Scientist: The target is a C-type lectin domain-containing protein from Pseudocrenilabrinae: LTFHFSFCLIVCVTAPSCPAGWTWFGGRCFILNSSLKTWTDAESSCQTLGGNLASFHSTAEYTFIRELTRTAAGSYTRAWVGGNDRETETVWKWSDGSQFDFTNWGNGEPDNYGEGEDCMEINREGDYVNDQRCNSQRGFVCVRGP

The starting design is an 80-residue minibinder: QIMTPEEEEREIEAMIDPLAEYGPPEKLRRLFLSEDDEAIEAGIAGMPPFAQEDVRDFARAMRENKEYNAAELARRRAQQ

A model of the two together, with the target as the first chain:
């Protein structure tokens, strides 16, 4: 920081903050991108922005991410998040590498029985998460550190 | 961006729904907004473990969000 009032600005700037357009929750920054992309292209897009597709580890984080889609898009639009079993079928993981320690699967989910990779979307059926074929195109939620 | 008071209220209301079986809305709201960890623990003691953790997590997130909002508003004033 380059201004004379930067002493206060420097002290304020050392606090965690999110990049412009991203929303802070629980120590992380989140953003909805409404561009329709496959799961892989969405993950790449988030990585270009310094993050990953969003993970969530509690009801509070899940609820925040859901409400973010409503606030940003005007409705609970279907969106990719970071859950996937692309590396090993039926073994779910977050693309950001965090522990897969929370789930809110919809009734009968994951339900893409049979072969191939599945990816996680939100807002398909109420306030549950669902598995979906990764080549489908959706908006997506990215997460990153401050 | 910071959450507006309206957005915070929607977050609170959205968290009440999944916990509705474990307390009336007024009680859950008080727990979510509490800064007193002992009061939170006392108020959730009868809930199942997952609901206790949900209340703890959300109350912590609300306190952290208050801190973030204050810092962000200060940053914006310094940049005027």
């Amino acid at each position: 920081l380059t201004f004379h009032f930067s002493f206060c600005l420097i002290v304020c700037v050392t606090a965690p903050s999110c990049p412009a357009g991203w929303t802070w929750f629980g120590g992380r920054c989140f953003i909805l991108n409404s561009s329709l992309k496959t799961w892989t292209d969405a993950e790449s897009s988030c990585q270009t922005l310094g993050g990953n597709l969003a993970s969530f580890h509690s009801t509070a984080e899940y609820t925040f991410i859901r409400e973010l889609t409503r606030t940003a898009a005007g409705s609970y639009t279907r969106a990719w998040v970071g859950g996937n079993d692309r590396e090993t079928e039926t073994v779910w993981k977050w693309s950001d590498g965090s522990q897969f320690d929370f789930t809110n699967w919809g009734n009968g989910e994951p339900d893409n029985y049979g072969e191939g990779e599945d990816c996680m979307e939100i807002n398909r059926e109420g306030d549950y998460v669902n598995d979906q074929r990764c080549n489908s195109q959706r908006g997506f939620v990215c997460v990153r550190g401050p | 961006q910071i959450m507006t008071p309206e957005e915070e209220e929607r977050e609170i209301e959205a968290m009440i729904d999944p916990l509705a079986e474990y307390g009336p809305p007024e009680k859950l709201r008080r727990l979510f907004l509490s800064e007193d960890d002992e009061a939170i623990e006392a108020g959730i003691a009868g809930m199942p473990p997952f609901a206790q953790e949900d209340v703890r997590d959300f109350a912590r997130a609300m306190r952290e969000n208050k801190e973030y909002n204050a810092a962000e508003l200060a940053r914006r004033r310094a940049q005027q």

Where do they meet?

Colleague: Binder helix 1 lies against the target helix spanning Thr59 to Thr71. Binder helix 4 runs from the start of that helix, across the target's strand residues Trp24 and Phe25, to the stretch from Cys12 to Ser17. Nothing here is measured; every structure and effect on binding is computed.

Scientist: Is binding lost with A78Q, in helix 4?

Colleague: No, it's predicted to be preserved. Ala78 has no consistent partner, and glutamine only grazes the target's Leu9 and Cys12. The starting design stays.

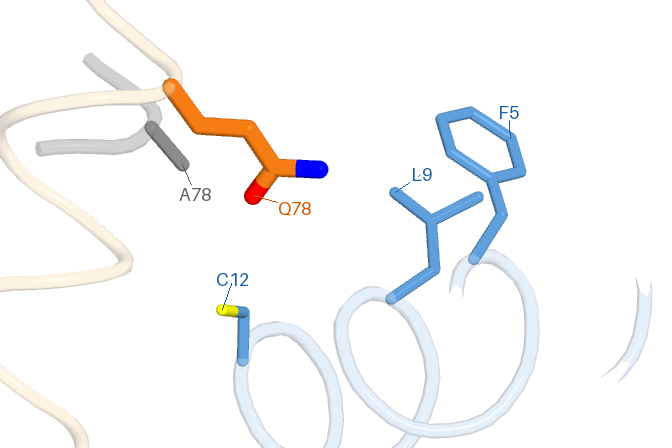
A78Q near target Leu9 and Cys12, with the old side chain gray, the new one orange and target residues blue. These views use one predicted model apiece and draw its polar contacts as dashes; the description keeps to bonds found in a majority of the models.

Scientist: Is N65H, in the same helix, harmful or helpful?

Colleague: Harmful, by prediction. Asn65 brushes the target's Trp24 and Phe25, while with histidine the binder has no reliable placement. A rigid ring may fit poorly there.

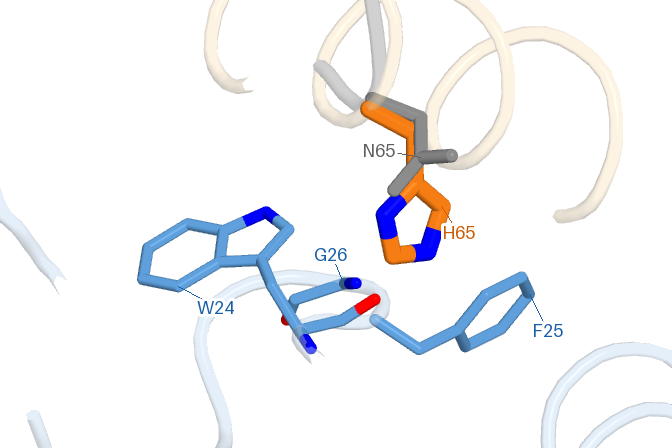
N65H laid onto the earlier pose, near target Trp24 and Phe25.

Scientist: Is Y68V, a turn further along, bad news?

Colleague: Yes, predicted binding declines. Tyr68 rests against the target's Ser17 and Trp24, and valine leaves the complex uncertain, probably because it is too short to cover that surface.

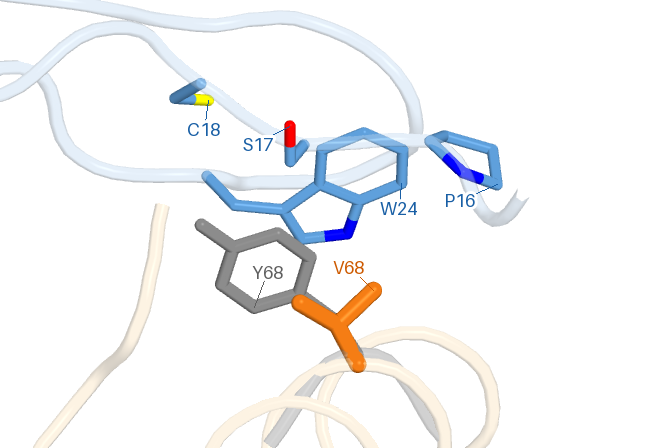
Y68V laid onto the earlier pose, near target Ser17 and Trp24.

Scientist: True or false: with E11K, in helix 1, the binder no longer binds as well as the best design so far.

Colleague: True, it's expected to bind less well. Glu11 lies against the target's Phe64 and Glu67, and the lysine design has no dependable pose. A positive charge might seem suited to Glu67, but a nearby opposite charge doesn't guarantee a salt bridge.

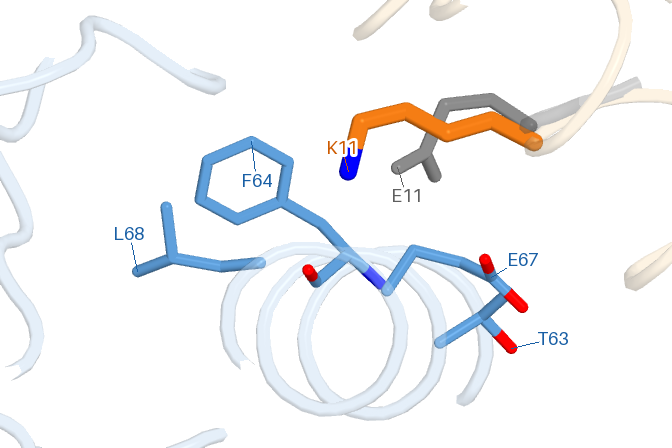
E11K laid onto the earlier pose, near target Phe64 and Glu67.

Scientist: Would Y68L bind less well than the best design so far?

Colleague: Yes, less well as modelled, and its placement is unclear. Leucine is larger than valine, but still lacks the flat ring that tyrosine sets against the target's Ser17 and Trp24.

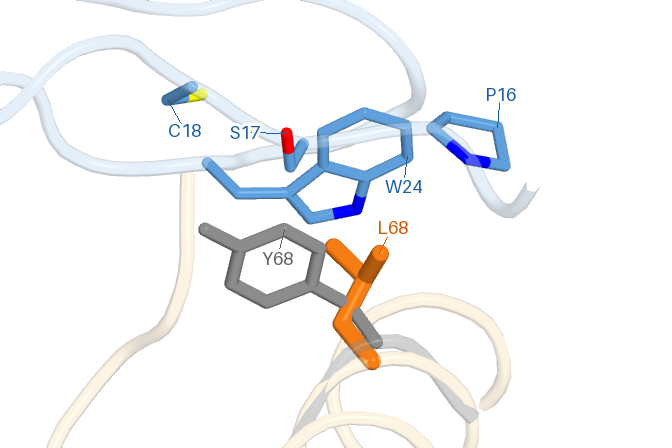
Y68L laid onto the earlier pose, near target Ser17 and Trp24.

Scientist: Should R75M, late in helix 4, count as a downgrade?

Colleague: Yes, a predicted downgrade. Arg75 hydrogen-bonds to the target backbone at Cys12 and Ala15. Methionine's side chain cannot donate those bonds, which may be why no convincing complex emerges.

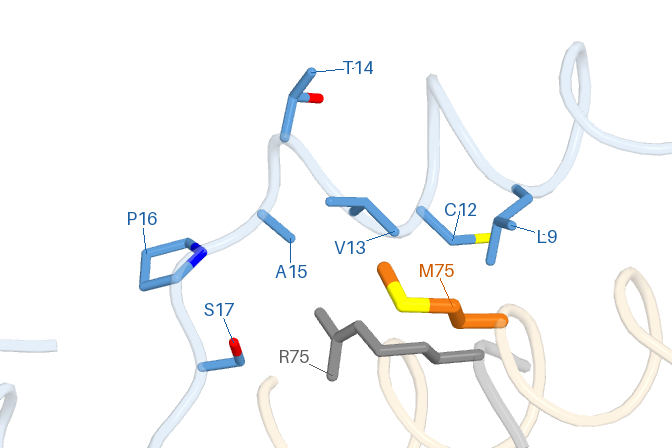
R75M laid onto the earlier pose, near target Cys12 and Ala15.

Scientist: Is binding lost with D17R, in helix 1?

Colleague: No, predicted binding improves. Asp17 makes no lasting contact, whereas arginine forms a salt bridge with the target's Asp127. That apparently outweighs approaching the target's positively charged Arg66. This becomes the best design so far, and D17R is carried forward.

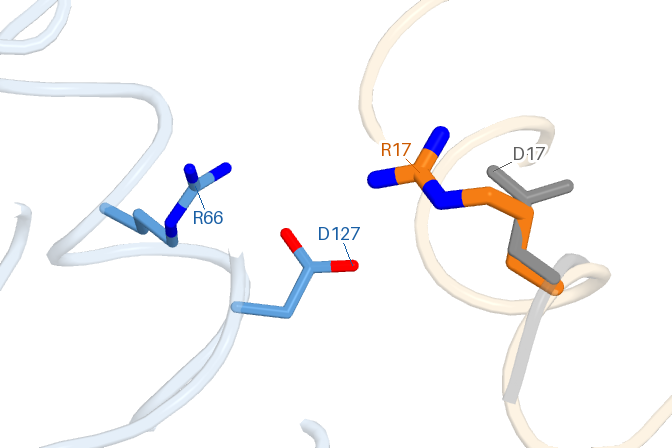
D17R with target Arg66 and Asp127.

Scientist: Is M15L, also in helix 1, harmful or helpful?

Colleague: Very harmful, in the prediction. Met15 nestles against the target's Thr59 and Thr63, and leucine gives no trustworthy pose. Both are hydrophobic, so methionine's reach and flexible, unbranched shape probably matter.

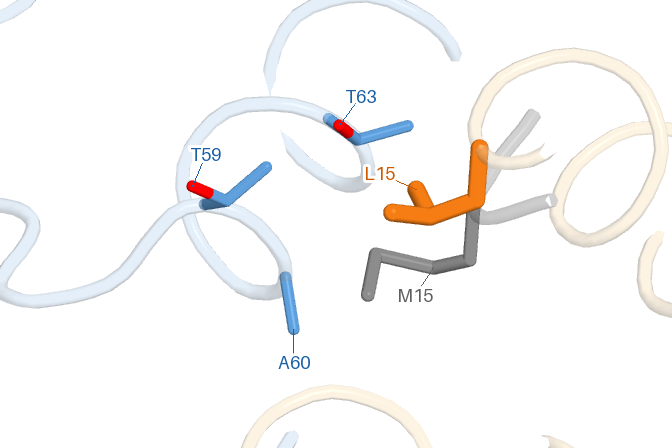
M15L with target Thr59, Ala60 and Thr63.

Scientist: Is A14Q, next door, bad news?

Colleague: Yes, computed binding is weaker. Either residue sits against the target's Glu67, and the binder's Arg10 now touches Glu67 too. The contacts don't explain the decline.

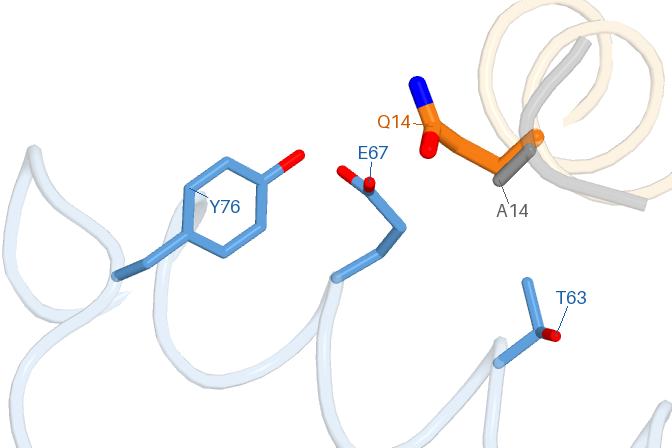
A14Q with target Thr63, Glu67 and Tyr76.

Scientist: True or false: Y68L, now alongside D17R, falls short of the best design so far.

Colleague: True, it's predicted to bind far less well. Here Tyr68 meets the target's Ser17 and Trp24 and also hydrogen-bonds to the backbone of its Cys18. Leucine offers neither ring nor hydroxyl, and the pose is again unresolved.

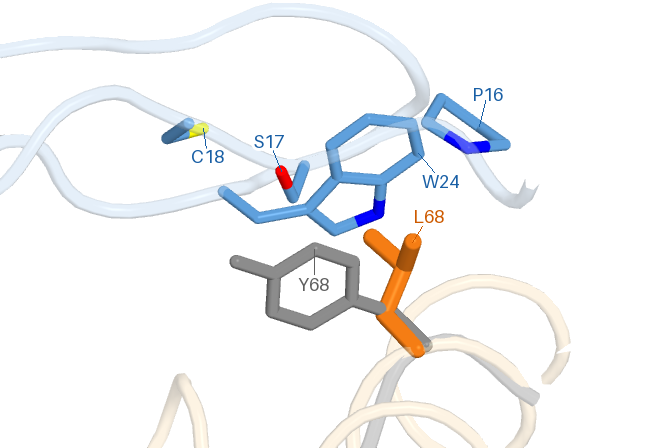
Y68L laid onto the earlier pose, near target Ser17, Cys18 and Trp24.

Scientist: Would M3I, in the binder's opening loop, bind less well?

Colleague: Yes, that's the prediction. Met3 leans on the target's Phe64, while isoleucine only skims its Trp24. The shorter, branched side chain seems unable to keep the original packing.

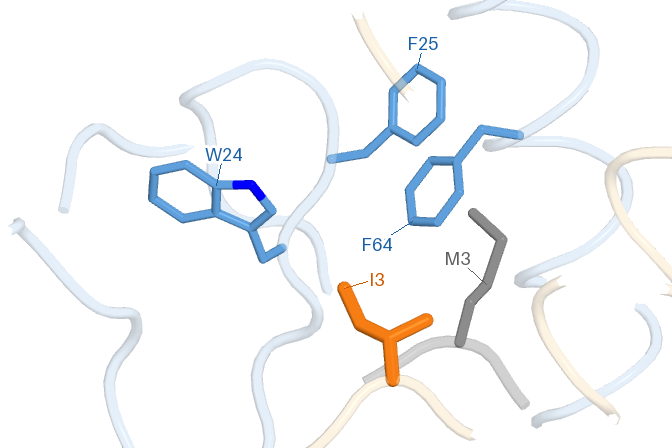
M3I with target Trp24, Phe25 and Phe64.

Scientist: Is N65Q a downgrade from the best design so far?

Colleague: No, a predicted upgrade. In this background Asn65 rests on the target's Phe25. Glutamine instead lies against the target's Trp24 and hydrogen-bonds to its backbone. The binder's Glu64 also gains contact with Trp24, though its Asp57 leaves the target's Ser58. One extra methylene plausibly lets the amide reach a position that neither asparagine nor histidine can. N65Q is kept alongside D17R.

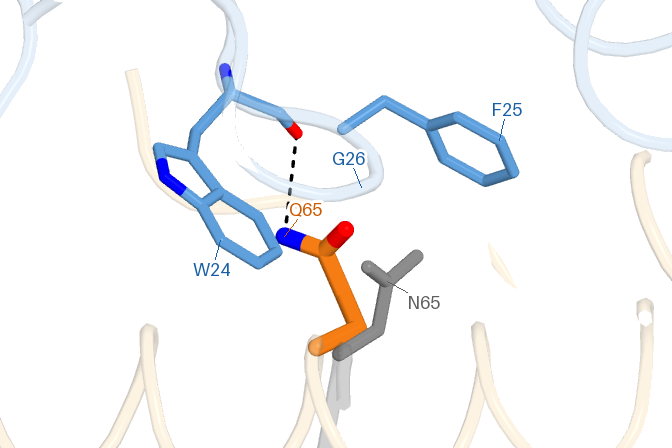
N65Q with target Trp24, Phe25 and Gly26.

Scientist: Is binding lost with D54E, in helix 4?

Colleague: Yes, predicted binding falls sharply. Asp54 touches and hydrogen-bonds to the target's Thr59, while the glutamate design cannot be placed with confidence. The charge is unchanged, so the added length probably spoils a close fit.

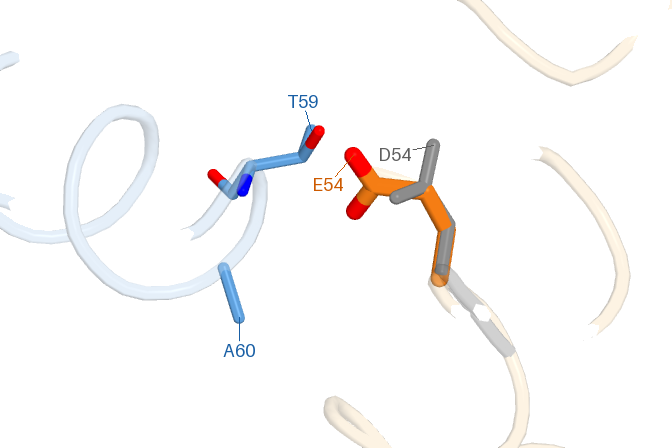
D54E laid onto the earlier pose, near target Thr59 and Ala60.

Scientist: Is I40G, in helix 3, harmful or helpful?

Colleague: Severely harmful, as computed. Ile40 has no regular contact with the target, yet glycine leaves the pose in doubt. Glycine removes hydrophobic bulk and tends to destabilize helices, so the binder's own fold may suffer.

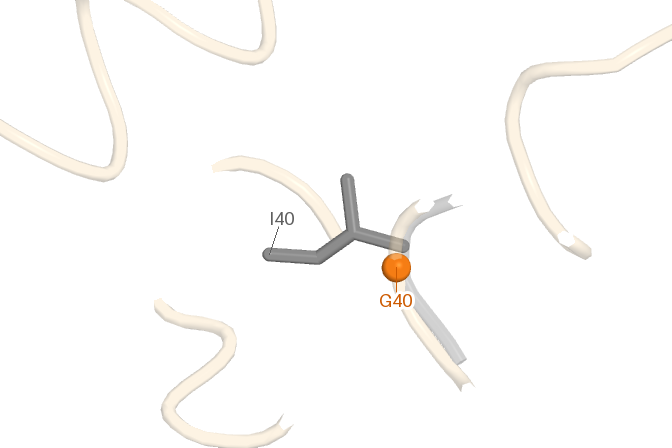
I40G laid onto the earlier pose, with no target residue close enough to draw.

Scientist: Is E11L bad news?

Colleague: No, it's very good news: predicted binding is far better. Glu11 contacts the target's Phe64 and Glu67, whereas leucine settles among its Phe25, Thr63 and Phe64. This largely nonpolar patch seems to prefer a hydrophobic side chain to either charge, which also fits the lysine result. E11L joins the best design so far.

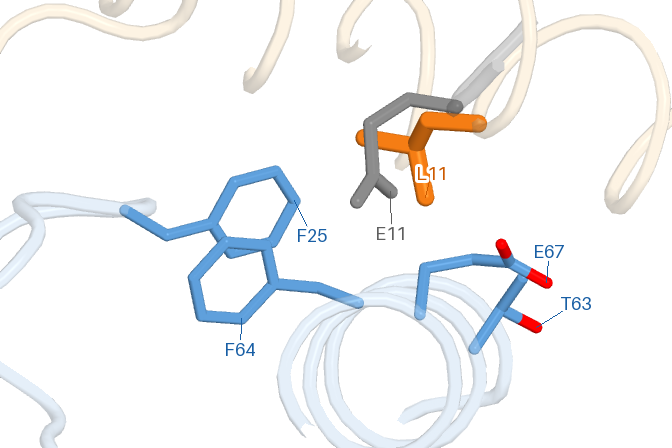
E11L with target Phe25, Thr63, Phe64 and Glu67.

Scientist: True or false: with D57N, in helix 4, the binder no longer binds as well.

Colleague: False, it's expected to bind about as well. Asp57, back against the target's Ser58 in the best design so far, becomes an asparagine that only brushes it. The binder's Arg75 also loses its hydrogen bond to the target's Ala15 backbone. Neither loss appears costly, but the change isn't kept.

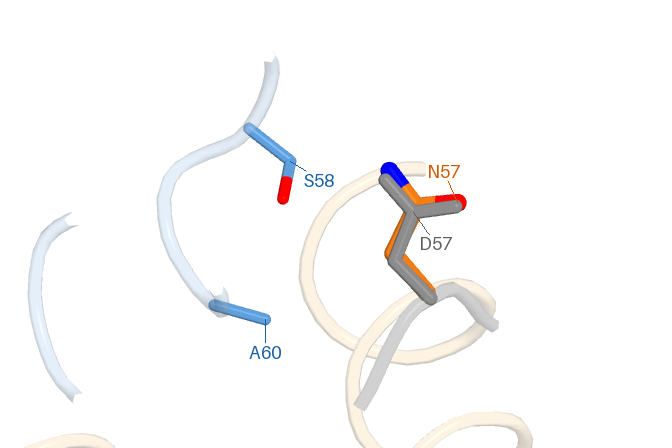
D57N with target Ser58 and Ala60.

Scientist: Would A74S, further along helix 4, bind less well?

Colleague: No, about as well by prediction. Ala74 scarcely reaches the target's Cys12, and serine finds no steady partner, so little seems to be at stake. Alanine stays.

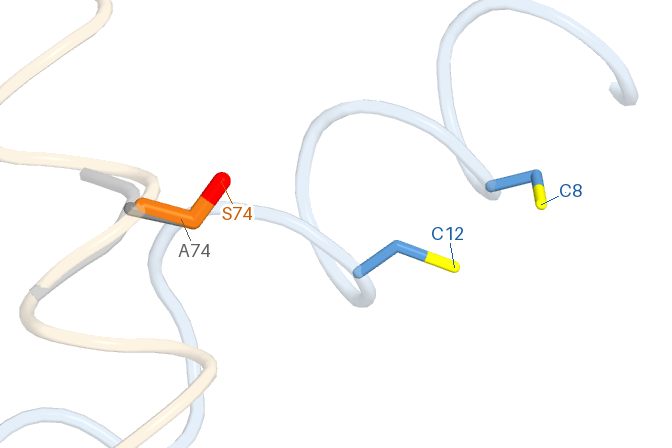
A74S with target Cys8 and Cys12.

Scientist: Which design is best overall?

Colleague: The one combining E11L, D17R and N65Q, which has a confidently modelled interface and is predicted to bind far better than the start: QIMTPEEEERLIEAMIRPLAEYGPPEKLRRLFLSEDDEAIEAGIAGMPPFAQEDVRDFARAMREQKEYNAAELARRRAQQ

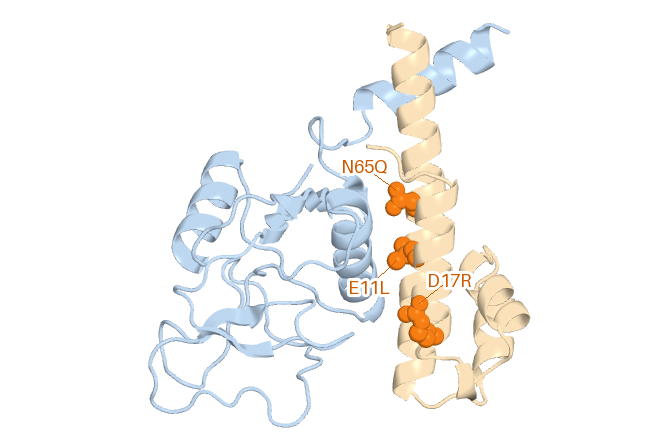
The final complex, with the target pale blue, the binder pale orange and the side chains from E11L, D17R and N65Q as orange spheres.

Scientist: So what does this target want from a binder?

Colleague: Around helix 1, the predictions favor well-fitted nonpolar side chains: Leu11 against the target's Phe25, Thr63 and Phe64, Met15 against its Thr59 and Thr63, Met3 against its Phe64, and a small Ala14. They also favor arginine at binder position 17, although its salt bridge to the target's Asp127 isn't among the final design's contacts.

Along helix 4, they favor hydrogen-bonding groups with suitable reach. A short Asp54 meets the target's Thr59, while Gln65, the aromatic Tyr68 and Arg75 engage the target backbone at Trp24, at Cys18, and at Cys12 and Ala15, respectively. Binder positions 57, 74 and 78 tolerate the changes tried.

On the binder, the predictions argue against a charge at 11, branched replacements for Met3 or Met15, glutamine at 14, a longer acid at 54, histidine at 65, aliphatic substitutes for Tyr68 or Arg75, and glycine at 40, even though that position lies away from the interface.